# Nanobody swaps against a Sporadotrichida UBP-type domain

The target was a UBP-type domain-containing protein from Sporadotrichida.

Target sequence: MGGFAAVYPKTDCPHCVPENIKPLAEMIASGKKVTDPCTQCQVGGEVWLCLTCAEVHCSRYVEGHMALHNASEGHPLVFSFADFSYWCYICDSYVIHATLNHHKEGAAECFYKQKFGAESDADAIIQKMRESKHEPKDE

Starting nanobody: EVQLVESGGGLVQAGGSLRLSCVASGITISFSSMAWYRQPPGNERDWVATIFPLLTLYADSVKGRFTVSRDNAKNTLYLQMNSLEPEDTATYYCWDNARDIWGQGTLVTVSS

Backbone model:
């Protein structure tokens, strides 16, 4: 990844604001999968998901297409399909931030189960995410 | 209710080892981003290590001596501390990123 051994995860990244972050649950409900490949070179695994626009591009350890995406679009925040970390290209750091709280909606769990072969469990999570847009069923 | 409970602290001689535990309830830690922090006496809380589901990052001061691991069956996060130094004396806290919840802390004292 872009982090170095001395990298301190940033907890006050100013770019972790709602305008930069599309909820992962919405992306998953629309069909995004942890197995989606880089849109430019079709490599899988060592790829990032752009948190602003949901595009998937490979890391600097492959062809660096996500870095090019950042340079051209200015979208700073990405989520790793390889290791589920968060990175900010502007801060040049791994980030941890409350705005990146996706697992309340089951998103990180869903990607984890997709990655490790528990696909029926992942499908159940996706179903719940889609149903969460409905009002309570009973009174 | 989400709750984190640390244990395993105590008095240990320099060069010794301890393993800290953080038992979680109300969350499934295998999918969580979590961290260990420590607060030396009279000082601010310092970052020790962060664990994302598939990646662990360490502070330079503990790299090679401390190891974070998870036991998903026990829903427990561990901090294995080896080659302890007096400068490692602190109250150690585990932290859950998603809910911004801290445990109560466990005191580690390293005597020279």

Nothing here was measured; all structures and effects are predictions.

## L54→R

The swap L54→R, in the nanobody's CDR2, was predicted to be damaging relative to the starting design, which served as the baseline. It replaced a hydrophobic side chain with a long, positively charged one. Neither design could be placed reliably on the target, so no contact explained the loss.

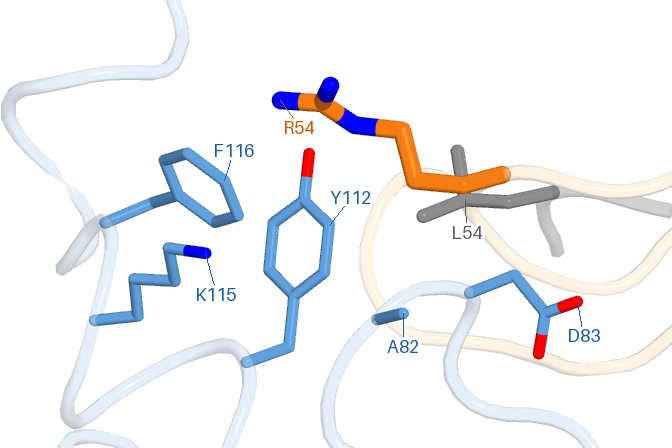
L54→R near target D83, Y112 and F116, with the old side chain in gray, the new one in orange and target residues in blue. Here and below, any dashes link polar atoms that lie close in one sampled model; the text counts only contacts that most of the models share.

## F52→G, N97→P and R99→N

Combining F52→G in CDR2 with N97→P and R99→N in CDR3 gave a predicted loss. The mutant gave up an aromatic ring and a charge and altered backbone freedom in both loops. Its position on the target remained uncertain.

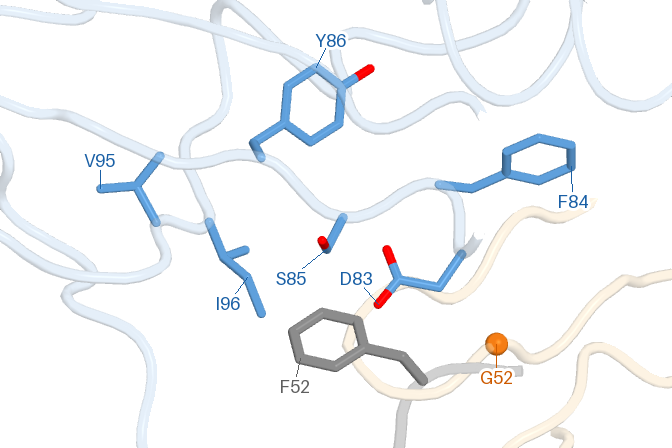
F52→G beside target S85, Y86, V95 and I96.

## L55→Y

L55→Y in CDR2 was computed to be unfavorable. A larger, hydroxyl-bearing ring replaced leucine, but neither design offered trustworthy contacts to compare.

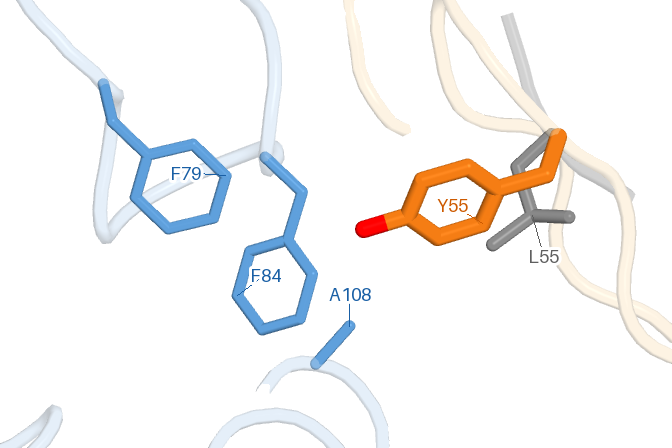
L55→Y with target F79, F84 and A108, the old binder overlaid on the new pose.

## F31→I, F52→Q and L54→M

The mutant carrying F31→I in CDR1 and F52→Q and L54→M in CDR2 came out behind in the prediction. Two aromatic rings were removed at once, and no clear binding mode emerged to show which swap mattered.

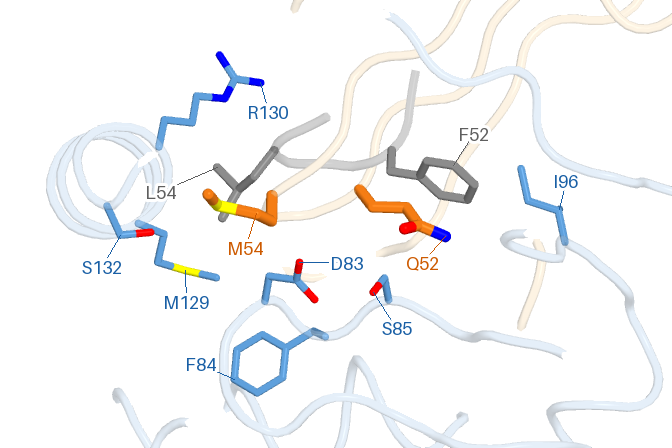
L54→M and F52→Q near target D83, F84, I96 and M129.

## T50→L, F52→V and L54→K

For the CDR2 swaps T50→L, F52→V and L54→K, the predicted effect was negative. They redistributed hydrophobic bulk along the loop and added a positive charge. The complex was again too uncertain to supply a reason.

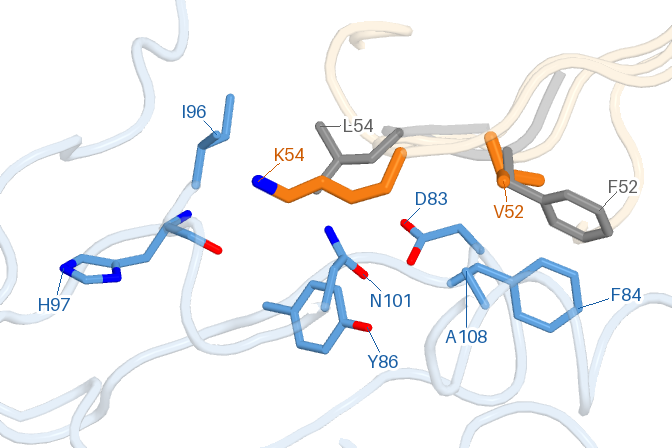
F52→V and L54→K with target D83, F84, Y86 and I96, the old binder overlaid on the new pose.

## F31→E, P53→N and L57→G

Together, F31→E, P53→N and L57→G were predicted to be damaging. Three nonpolar side chains in CDR1 and CDR2 became charged, polar or absent. The docking stayed unresolved, and the starting design remained the baseline.

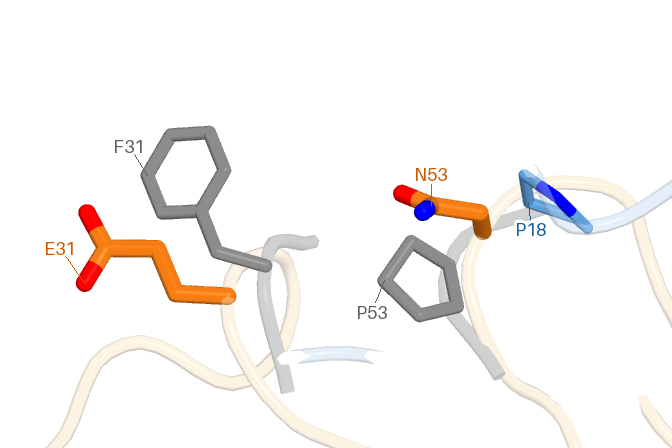
F31→E and P53→N with target P18, the old binder overlaid on the new pose.

## R99→L

R99→L in CDR3 was predicted to be advantageous and became the baseline. The nanobody now had a defined position on the target, although its L99 made no consistent contact there. The benefit may therefore have been indirect, perhaps from losing the charge or changing the loop's preferred shape.

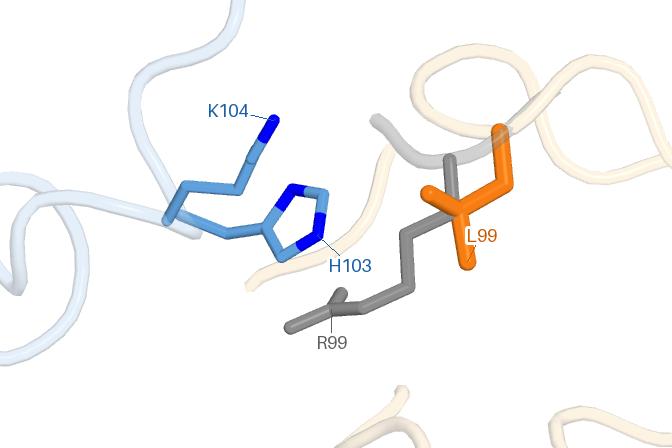
R99→L with target H103 and K104.

## L57→W

L57→W in CDR2 brought a predicted loss. The baseline leucine lay against target P9 and Y94, whereas the tryptophan mutant could no longer be placed reliably. The indole may have been too bulky for that patch.

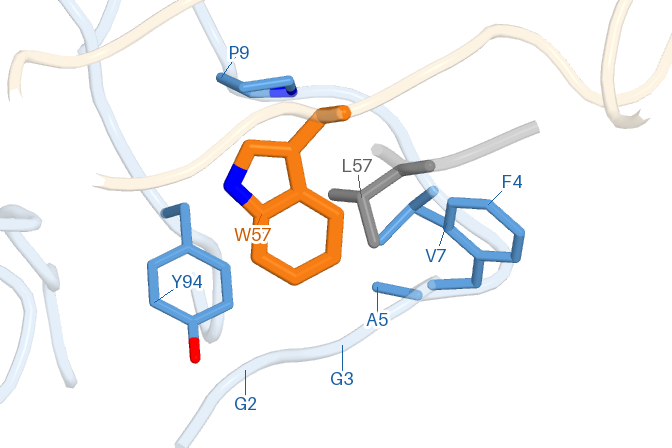
L57→W near target F4, V7, P9 and Y94.

## F31→H, T50→M and P53→H

F31→H, T50→M and P53→H were jointly computed to be strongly unfavorable. In the baseline, binder F31 touched target E109 and Y112, T50 touched target P9 and I96, and P53 rested on target F84. The mutant had no settled binding mode. Polar histidines or the longer methionine could each have disturbed this packing.

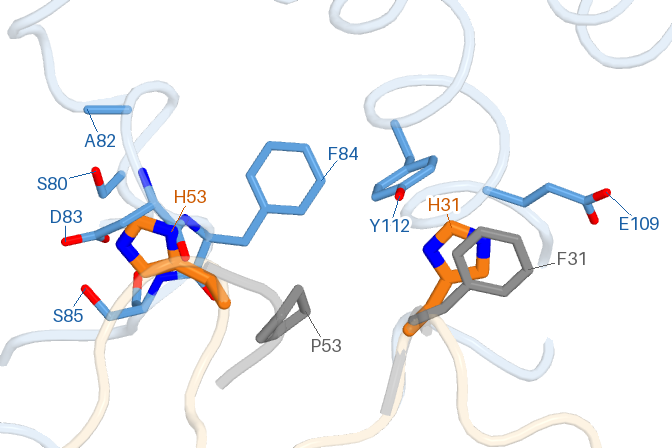
F31→H and P53→H with target F84, E109 and Y112, the mutant overlaid on the baseline pose.

## L55→I

With L55→I, the nanobody came out far behind in the prediction. The leucine had packed against target D83 and Y94, and the mutant lost its defined placement. Isoleucine matches leucine in size but branches closer to the backbone, which suggested that shape mattered here beyond hydrophobicity.

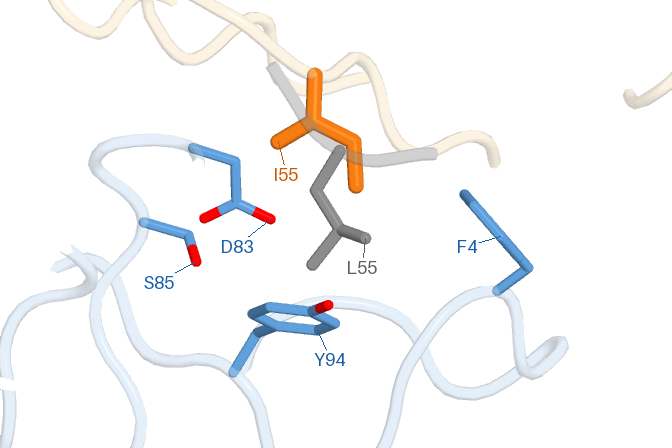
L55→I beside target F4, D83, S85 and Y94.

## N97→S

N97→S in CDR3 gave a predicted gain and joined R99→L in the baseline. Both asparagine and serine lay against target I96, so the contacts did not account for the difference. The smaller side chain may simply have fitted more easily.

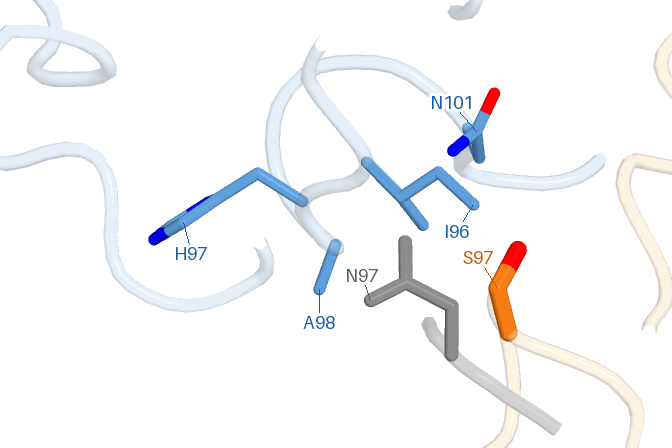
Binder N97→S near target I96, H97, A98 and N101.

## I27→V, L54→R and L57→F

The predicted effect of I27→V in CDR1 with L54→R and L57→F in CDR2 was strongly negative. Binder I27 had only grazed target H103, while L57 met target P9 and Y94. Binder L54 had packed against target D83, F84 and F116 and shared a backbone hydrogen bond with D83. The mutant yielded no dependable complex. Placing a charge against two phenylalanines was a plausible cause, consistent with the earlier L54→R loss, but the other swaps could have contributed.

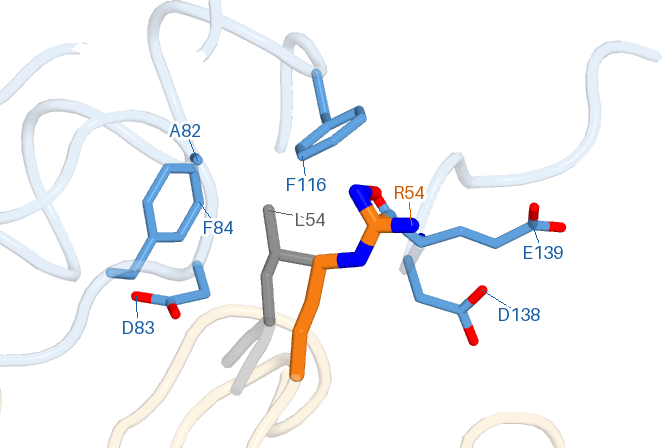
L54→R near target D83, F84 and F116.

## G26→K, F52→Y and L54→I

G26→K in CDR1 with F52→Y and L54→I in CDR2 produced a large predicted gain, and all three entered the baseline. Binder position 26 had no lasting target contact before or after. Binder F52 had touched target P9, S85, Y94 and I96. Tyrosine instead lay against target S85 and Y86 and hydrogen-bonded to the backbone of target V95, something a phenylalanine side chain cannot do.

Binder I54 kept the packing against target D83, F84 and F116, added target Y112 and M129, and made a backbone hydrogen bond to target R130. The backbone pairing with target D83 moved from binder position 54 to L55, which also gained contact with target S85. Binder F31 exchanged target K113 for A108. CDR2 appeared to have seated more fully, though no single swap could be credited.

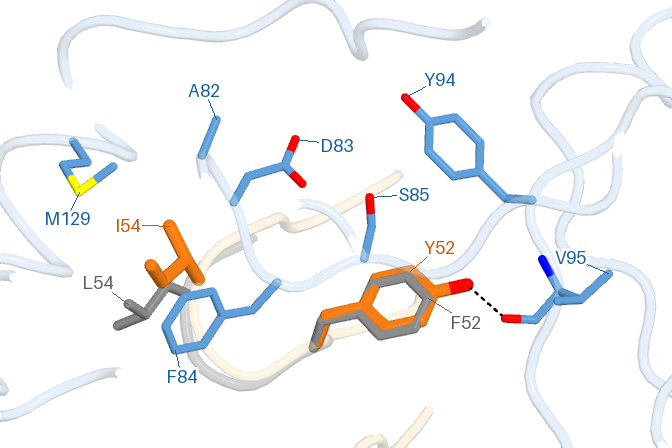
F52→Y and L54→I with target D83, F84, S85, V95 and M129, the old binder overlaid on the new pose.

## L57→Y, W95→I and S97→M

L57→Y in CDR2 with W95→I and S97→M in CDR3 was predicted to be severely damaging. Binder L57 had contacted target P9, Y94 and P136, while binder W95 and S97 both met target I96. The mutant's placement became uncertain, possibly because side-chain sizes changed at both patches at once.

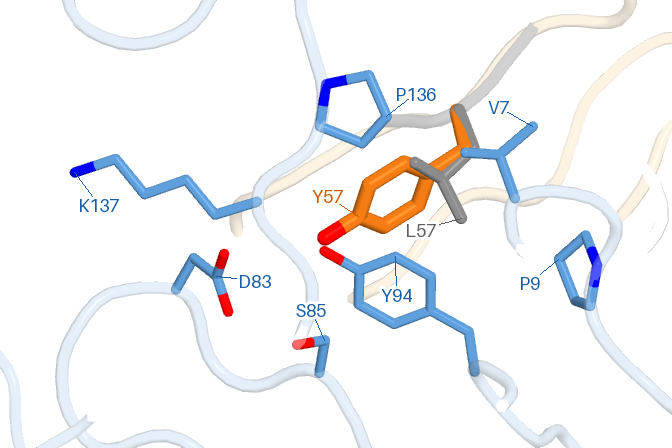
L57→Y with target P9, Y94 and P136, the mutant overlaid on the baseline pose.

## I51→F

I51→F in CDR2 was computed to be highly unfavorable. Isoleucine had rested against target R130, whereas phenylalanine found no stable partner on the target. Binder L55 also lost its contact with target S85, suggesting that the larger ring shifted the loop.

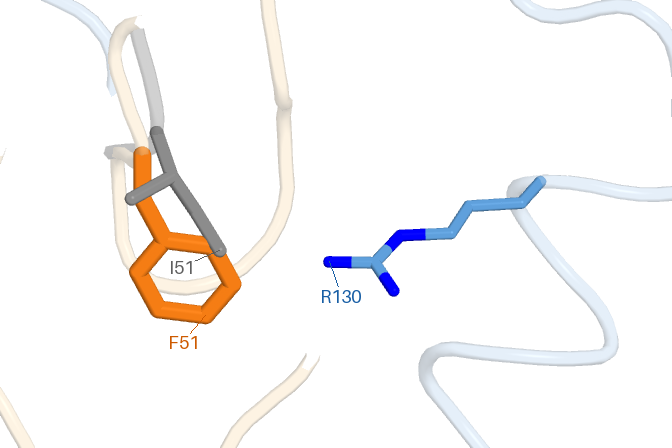
I51→F with target R130.

## F31→R, Y52→G and L57→F

The mutant with F31→R, Y52→G and L57→F came out far behind in the prediction. Binder F31 had packed against target A108, E109 and Y112. Arginine kept Y112, formed a salt bridge with target E119 and made a backbone hydrogen bond to E109. Binder F57 added target V7 to leucine's contacts, and binder L55 reached target P136.

Binder G52 gained a backbone hydrogen bond to target R130 but gave up tyrosine's contacts with target S85, Y86 and V95. Binder I54 lost target F84, and L55 lost target S85 and the backbone pairing with target D83. The new contacts apparently could not offset a disturbed CDR2 center.

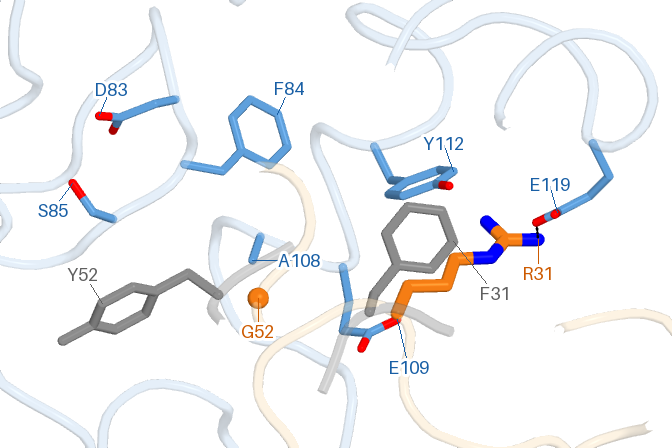
F31→R and Y52→G near target D83, S85, E109, Y112 and E119.

## I51→L, Y52→R and L55→F

The CDR2 swaps I51→L, Y52→R and L55→F led to a large predicted loss. In the baseline, these positions had supplied packing against target R130, S85, Y86 and Y94, along with hydrogen bonds to target V95 and D83. The mutant lacked a reliable binding mode, so the swaps' separate effects remained unknown.

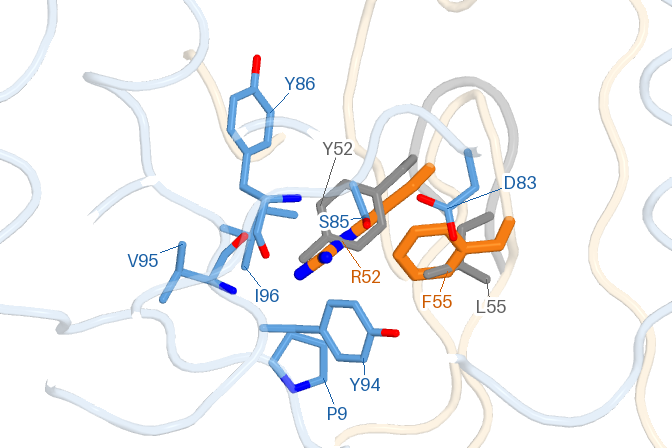
Y52→R and L55→F with target D83, S85, Y86, Y94 and V95, the mutant overlaid on the baseline pose.

## G26→K, F52→Y, L54→I, N97→S and R99→L together

The best design carried these five swaps. It came out far ahead of the start in the prediction, with a confidently modelled interface.

Final nanobody: EVQLVESGGGLVQAGGSLRLSCVASKITISFSSMAWYRQPPGNERDWVATIYPILTLYADSVKGRFTVSRDNAKNTLYLQMNSLEPEDTATYYCWDSALDIWGQGTLVTVSS

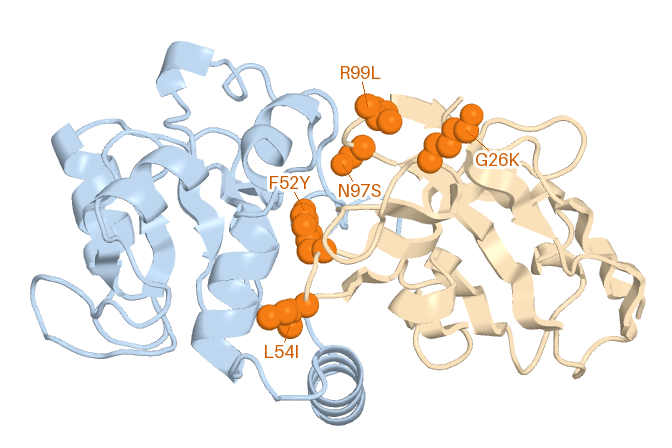
The final complex, with the target in pale blue, the binder in pale orange and side chains changed from the start as orange spheres.

The predictions favored a largely hydrophobic interface centered on CDR2. At binder position 52, they favored an aromatic ring able to hydrogen-bond to the backbone of target V95, together with an aliphatic side chain at 54 against target F84, Y112, F116 and M129. Leucine was preferred at 55, whose backbone paired with target D83, and at 57, against target P9, Y94 and P136. Binder I51 and P53 added packing against target R130 and F84, respectively.

Around this center, the favored design kept aromatic F31 against target A108, E109 and Y112, and framework W47 against target Y8 and P9. Binder S33, W95 and a small serine at 97 gathered around target I96. Leucine was preferred to arginine at binder position 99, despite making no consistent contact.

The predictions argued against larger rings at binder positions 51, 55 and 57, isoleucine at 55, and positive charge at 54. Removing the aromatic side chain at 52 or replacing F31 was also disfavored, although that evidence came only from combined swaps.